# Mutating a minibinder against bacterial Lipase 2

The starting design was a 65-residue helical minibinder modelled against bacterial Lipase 2. All structures and effects on binding described here were computed, not measured.

Target sequence: MAMTPRTRAVVEAATAAFPKLGTEVLDAAEARRQLAARPPAPIDPIPVGAVHDSIVSAPHGADIPVRIYTPRGGTEPLPVVMFCHGGGFVICSLDSHDQFCRTMSNESGALVVSVDYRRAPEHRFPAAAQDAYAVLCWIGAAVAQYGGDPSRIAVAGDSAGGNLAAVSALMARDLGGPAVTAQLLMYPMLDPTRAGASYRDNAQGYFVTDDHLRWYWEQYLGDADGTDPYAAPLLADPAGLPPAHIATAEYDPLRDEGEAYGAHLAAAGVPVDVHRYEGMFHGFMTMGDVLPETATANETAFAALRRAFAGDERSTP

Starting binder sequence: MKLVDKFESMSKEKQQEHLEYFKKYEPVPVIQNFSYFLKKFGLESDDKEDYIDLFVLLSELLKKQ

Predicted structure:
Amino acid sequence: MAMTPRTRAVVEAATAAFPKLGTEVLDAAEARRQLAARPPAPIDPIPVGAVHDSIVSAPHGADIPVRIYTPRGGTEPLPVVMFCHGGGFVICSLDSHDQFCRTMSNESGALVVSVDYRRAPEHRFPAAAQDAYAVLCWIGAAVAQYGGDPSRIAVAGDSAGGNLAAVSALMARDLGGPAVTAQLLMYPMLDPTRAGASYRDNAQGYFVTDDHLRWYWEQYLGDADGTDPYAAPLLADPAGLPPAHIATAEYDPLRDEGEAYGAHLAAAGVPVDVHRYEGMFHGFMTMGDVLPETATANETAFAALRRAFAGDERSTP
Amino acid sequence: MKLVDKFESMSKEKQQEHLEYFKKYEPVPVIQNFSYFLKKFGLESDDKEDYIDLFVLLSELLKKQ
């Protein structure tokens, strides 16, 4: 039940580094300024086969930057992962998740397309969802020129990026977009009502707080209807969605809604594998690279992607 | 030799240089990439717990400043 002292130390350091969103910091630009107040560390990038920056011109007028990672090794055509970064729809970037995307590309053997979607509140719901879906459609139409296989596309994301990944799968089903082979959802944001018990049980003290999540949803939704399934995939009809791997953390306000989405998918006959990581906190899969649980969770997630791309839809532990 | 032992065997001047370098940069990327960050100081280990123990020590030392 109790978090270990070592894990608590990582949580405390992350908390100290992070603005108190929704209580002390109410302006998104100020939040971003505080996060960028110091220079970036000179950390050597994990080697990959290639990195290519490009721009996707969406039919609705947005120019969406993407970063395309080719794995070390593998044989073209490569399976493709569209990756949406977390950060509550408000913060983070291609750069904040660059090392994770490099690891994902190498370990899954996939071409990874990381999406620089428009962020809130400058561009509220549905802007980020439209951008992610436009990139997904671009992958279906154009990724072969980068050595990708448009018949094997997964969507992936952490936190708010997990929302955008889930919504992209919904949009692909509803709008006749590319076939999606699998979803990888890491502690996804799925329900703006924040109804789950873990919001109360894990509200404070575990890095990301209920106050942070309330503020993120306020920035993203503004006056929009929070029951729209493209904002709240937990409320969508899940029939016909692709198989999903969902990771949750025990000490996360989002824990219960991630697991509820897994149950929602399973009830509709969608293959789903849900892993609760005991003792872990929101963000652990892209934070605290020295935690043994991070390595285990990432290996499990990337193995699920490899199995999906190989045509084995069952998760085997 | 554990990473904590290597750090503690350094002179106080060298220890302070590491602390100043650790706090100079954007903290979230340093936390996310701690093992890669430490490689620039020649601090590597095959044991993840060595990295966590050093992270805890550095965090505690920074609180005291």

The binder's loop before helix 3 lay along the target's proline-rich loop, Arg38 to Asp44. Helix 3 reached from there to a second target loop around Asp289. Helix 4 rested on the target's N-terminal helix, forming salt bridges with its Arg6 and Glu12. Each variant was compared with its parent sequence, the best design up to that point.

## The proline-rich loop and its surroundings

When we introduced Y25M+K40E+V56A, we saw far looser predicted binding. No reliable pose emerged. In the parent, binder Tyr25 had covered target Pro39 through Pro42, binder Lys40 had paired with target Asp44, and binder Val56 had touched target Arg6 and Ala9. Lost packing and charge repulsion were both plausible causes.

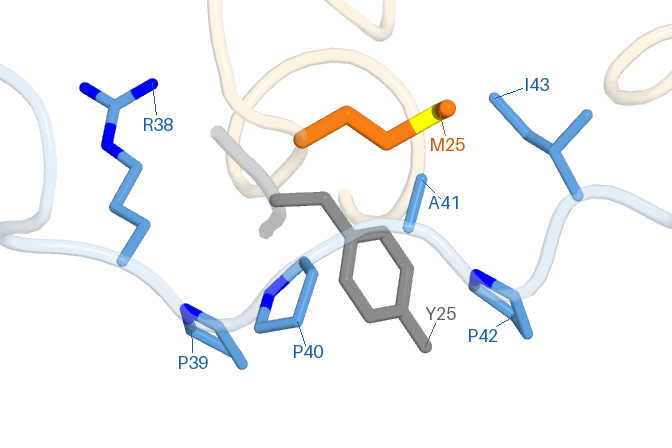
Y25M laid onto the parent's pose beside target Arg38 to Ile43, with the old side chain gray, the new one orange and target residues blue. Here and below, any dashes link polar atoms that lie close in one sampled model; some don't hold up in repeat predictions, and the text doesn't count them.

With Y25E made alone, predicted recognition of the target deteriorated sharply. The binder could not be placed with confidence. Aromatic rings stack well on prolines, and glutamate presumably could not replace that broad contact.

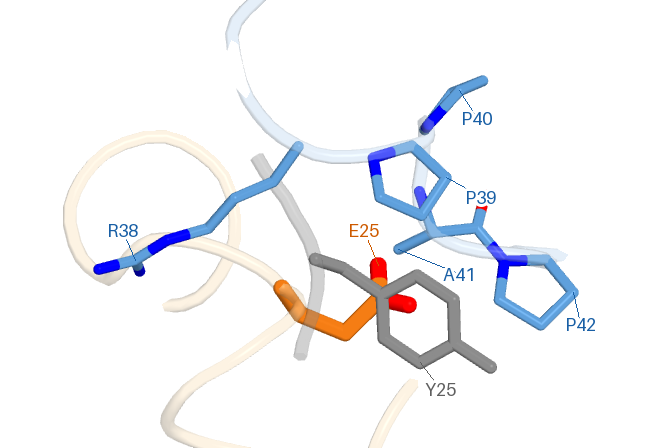
Y25E laid onto the parent's pose beside target Arg38 to Pro42.

K24E+N33T+S59V appeared to impair modelled binding. Binder Asn33, in helix 3, had leaned on target Ile43 and Gln99, whereas binder Lys24 and Ser59 had only grazed the target. Threonine may have suited the helix poorly, but the pose was uncertain and no mutation could be singled out.

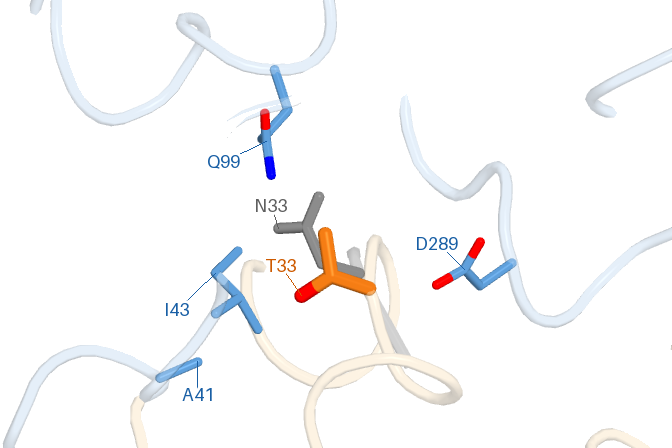
N33T with target Ala41, Ile43, Gln99 and Asp289.

Y25R+Q32H probably left the binder holding far less tightly, by the prediction. It removed the loop's tyrosine ring along with helix 3's Gln32, which had hydrogen-bonded to the backbone of target Thr286 and touched Met287. Without a dependable pose, either loss remained a candidate.

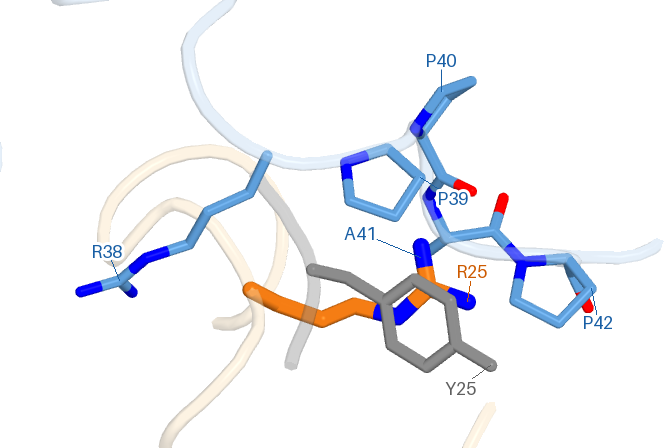
Y25R laid onto the parent's pose beside target Arg38 to Pro42.

Introducing E26L+Y36Q+F55I gave looser computed binding. Its placement was unresolved. Binder Glu26 had bonded to target Pro39 through the backbone, which leucine could in principle preserve. The cost may instead have come from removing aromatic rings, since binder Tyr36 had met target Ile46 and binder Phe55 had covered target Val10 and Ala13.

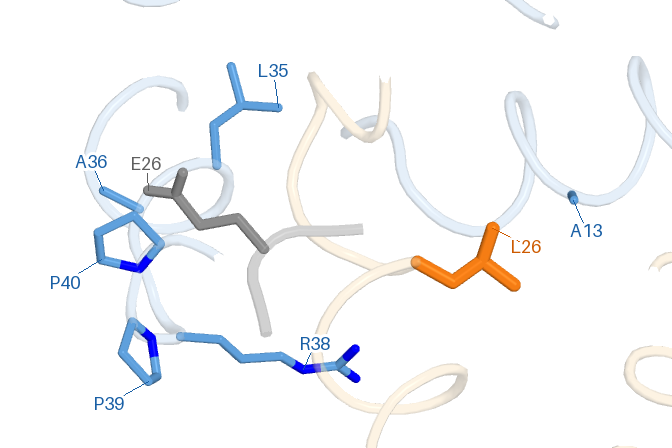
E26L laid onto the parent's pose near target Leu35, Ala36 and Arg38 to Pro40.

## The hydrophobic patch near target Met287

Once I31L was made, predicted recognition deteriorated greatly. Binder Ile31, in helix 3, had nestled against target Ala13 and Met287, and the variant found no convincing pose. Leucine is similarly hydrophobic and equally large, so side-chain shape seemed to matter.

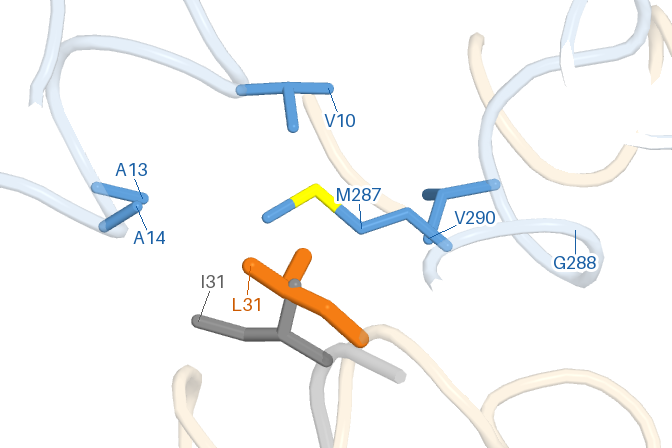
I31L among target Val10, Ala13, Ala14, Met287 and Val290.

I31V appeared to impair modelled binding severely. This pose was also unreliable. Valine keeps isoleucine's branching but is a carbon smaller, so the two substitutions together suggested that the patch needed both the shape and the reach of isoleucine.

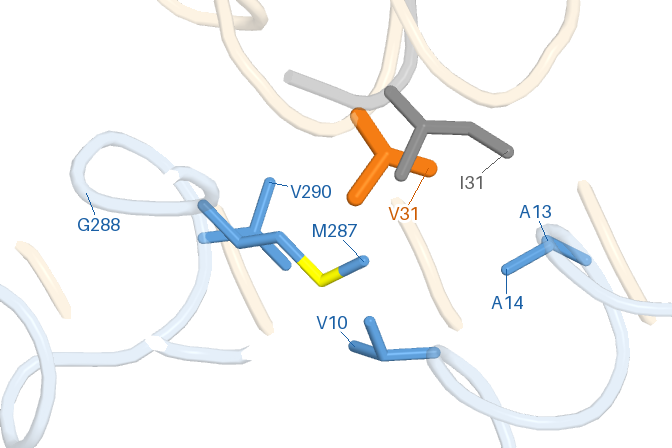
I31V among target Val10, Ala13, Ala14, Met287 and Val290.

## Around target Pro42 and Arg6

Y21L probably left the binder gripping far more tightly, according to the calculation. Binder Tyr21, in helix 2, had only brushed target Pro42, and leucine made no lasting target contact. Elsewhere, binder Lys40 and Phe41 gained packing on target Asp44 and Pro42 respectively, while binder Val56 lost target Ala9. These shifts did not readily explain so large a gain, though the binder's own fold may have settled differently. Y21L entered the parent sequence.

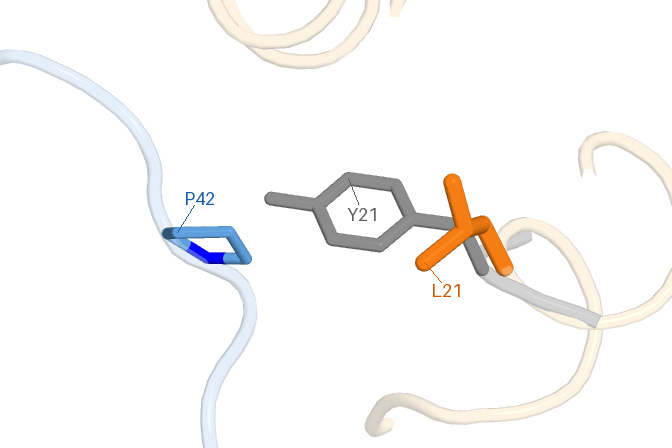
Y21L with target Pro42.

When we introduced Y25R+E26N+Q32I, predicted binding became much looser. Binder Tyr25 and Glu26 had lined the target's proline-rich loop, and binder Gln32 had hydrogen-bonded to target Thr286. No trustworthy pose remained. Losing the ring fitted the earlier results, although it was not isolated here.

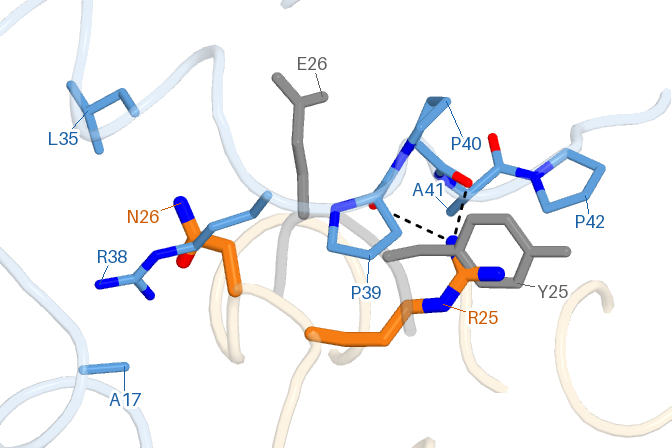
Y25R+E26N near target Leu35 and Arg38 to Pro42.

With Y36G+K40Q+E49A in place, computed recognition deteriorated markedly. Binder Gly36 gave up the tyrosine's packing on target Ile43 and Ile46. Binder Gln40 still touched target Pro42 but lacked the salt bridge to Asp44, and binder Ala49 could not pair with target Arg6. Glycine may also have destabilized helix 3.

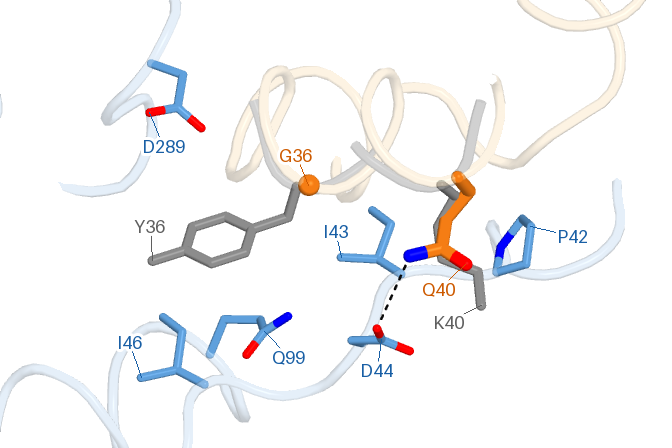
Y36G+K40Q with target Pro42, Ile43, Asp44, Ile46 and Asp289.

Y25W+Y36F+K48N appeared to weaken predicted binding greatly. The complex had no well-defined arrangement. Binder Lys48 had scarcely reached target Asp289, and position 36 kept a ring, so tryptophan's bulk against the target prolines was a reasonable but unproven suspect.

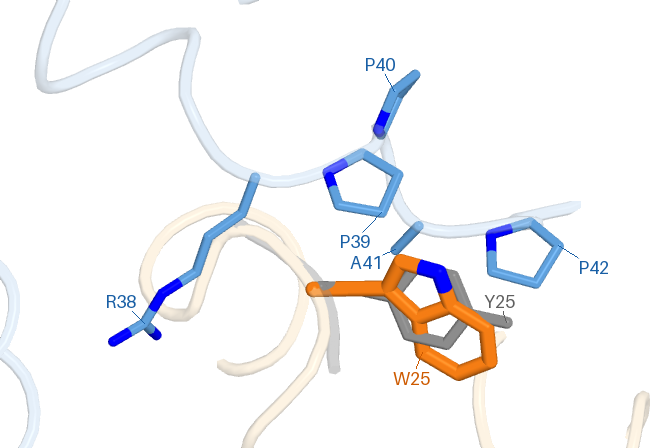
Y25W beside target Arg38 to Pro42.

E49D probably left the binder far less tightly bound in the model. Binder Glu49, in helix 4, had formed a salt bridge with target Arg6, whereas aspartate kept no stable target contact. The charge was unchanged, suggesting that the shorter side chain could not span the gap.

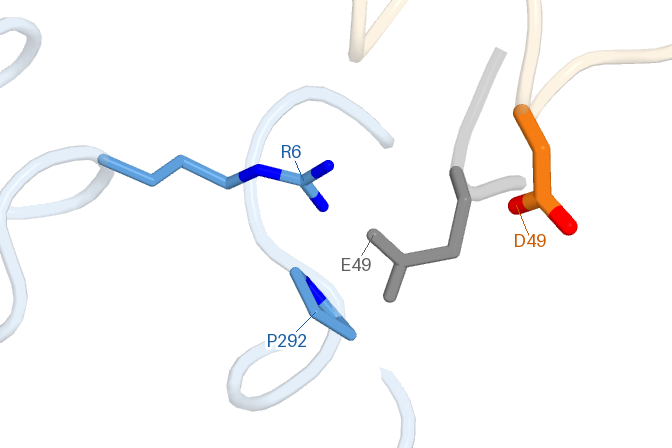
E49D with target Arg6 and Pro292.

On introducing Y25R+E49D, we saw far looser computed binding. No credible pose was found, consistent with removing both the ring on the target prolines and the glutamate that reached target Arg6.

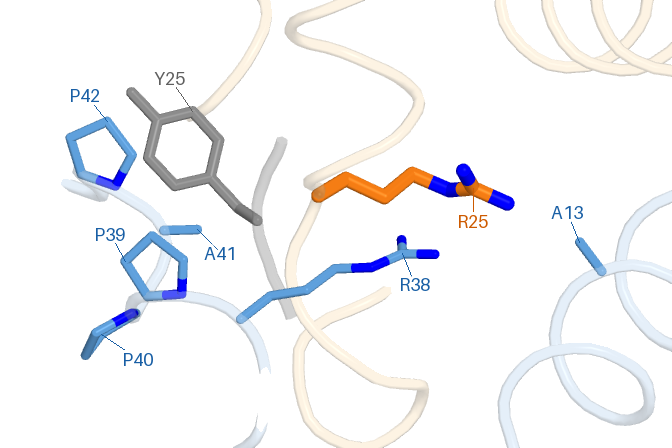
Y25R laid onto the parent's pose with target Ala13 and Arg38 to Pro42.

## Helix 3 between the target loops

When P29S+S35K was made, predicted recognition improved. Binder Pro29 had only skimmed target Ile43, but serine packed against target Pro40 and hydrogen-bonded to the backbone of Ala41. Binder Lys35 touched target Asp289, as Ser35 had, and bonded to it through the backbone, with no salt bridge seen. The new contacts at position 29 offered an explanation, but neither mutation was tested alone. Both joined the parent sequence.

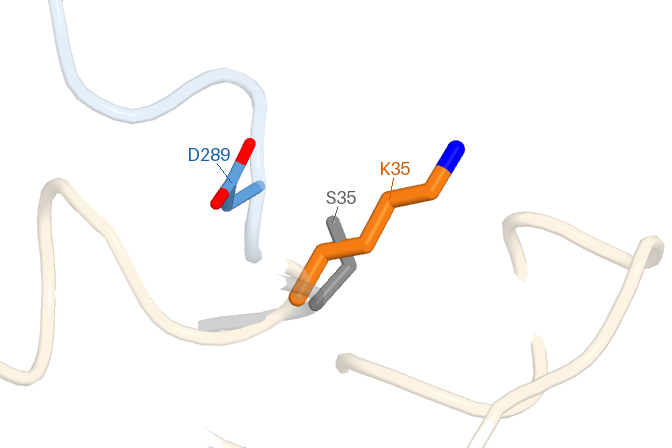
S35K with target Asp289.

S29V appeared to impair computed binding heavily. Valine touched target Ala41 but had no hydroxyl to bond with it. Backbone hydrogen bonds from binder Lys23 and Glu26 to target Arg38 and Pro39 also disappeared, suggesting that the small polar serine helped keep this stretch aligned.

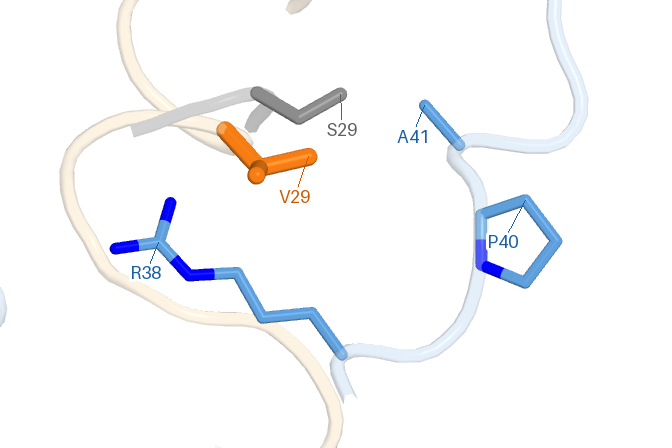
S29V with target Arg38, Pro40 and Ala41.

Y36A+F37V+Y51R probably left the binder holding more tightly, as modelled. Binder Tyr51, in helix 4, had hardly met target Asp289, whereas arginine packed against it and hydrogen-bonded to the backbones of target Gly288 and Asp289. The smaller binder Ala36 and Val37 both touched target Pro42, although binder Lys40 lost its salt bridge to target Asp44. Arginine's hydrogen-bond donors and a closer fit of helix 3 may each have contributed. All three mutations were carried forward.

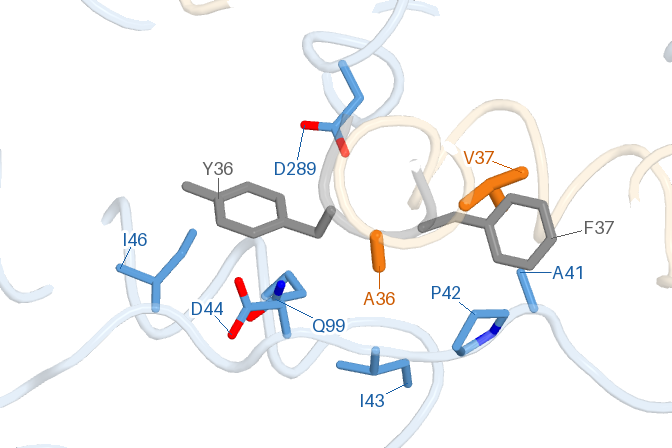
Y36A+F37V with target Ala41 to Asp44, Ile46, Gln99 and Asp289.

When we introduced Q32I, predicted binding held about steady. The hydrogen bond from binder Gln32 to target Thr286 vanished, and isoleucine made only glancing contact with target Thr286 and Asp289. That bond seemed dispensable in this background. The parent sequence kept glutamine.

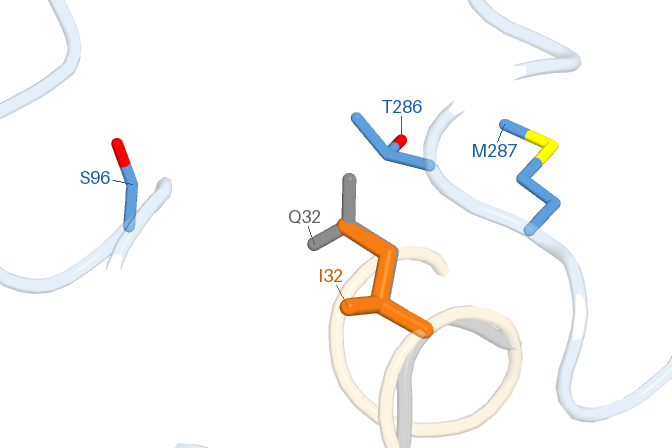
Q32I with target Ser96, Thr286 and Met287.

## The whole interface

The best design was Y21L+P29S+S35K+Y36A+F37V+Y51R. It had a confidently modelled interface and was predicted to bind far better than the start.

Final binder sequence: MKLVDKFESMSKEKQQEHLELFKKYEPVSVIQNFKAVLKKFGLESDDKEDRIDLFVLLSELLKKQ

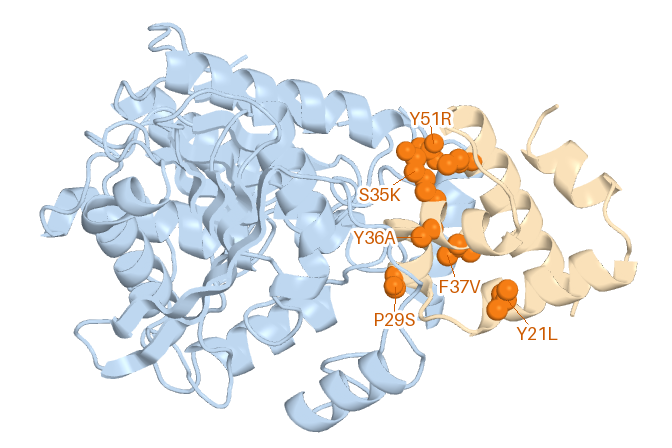
The final complex, with the target pale blue, the binder pale orange and side chains that differ from the start as orange spheres.

Along the target's proline-rich loop, the predictions favored a binder with tyrosine at 25 and a small hydrogen-bonding serine at 29. They favored isoleucine at binder position 31 for the hydrophobic patch, and an acid with glutamate's reach at 49 for target Arg6. Leucine was preferred to tyrosine at binder position 21, despite lacking steady target contact.

Binder Lys35 and Arg51 beside target Asp289, and small nonpolar residues at binder positions 36 and 37, were favored only as parts of combinations. Binder Phe34, Ile52 and Phe55 supplied hydrophobic packing, and binder Lys39, Asp53 and Lys63 supplied salt bridges, though none was tested alone.

The predictions argued most directly against giving the binder glutamate at 25, valine at 29, leucine or valine at 31, or aspartate at 49. Every variant that replaced binder Tyr25 fared far worse, and at positions 31 and 49 even conservative substitutions carried a large predicted cost.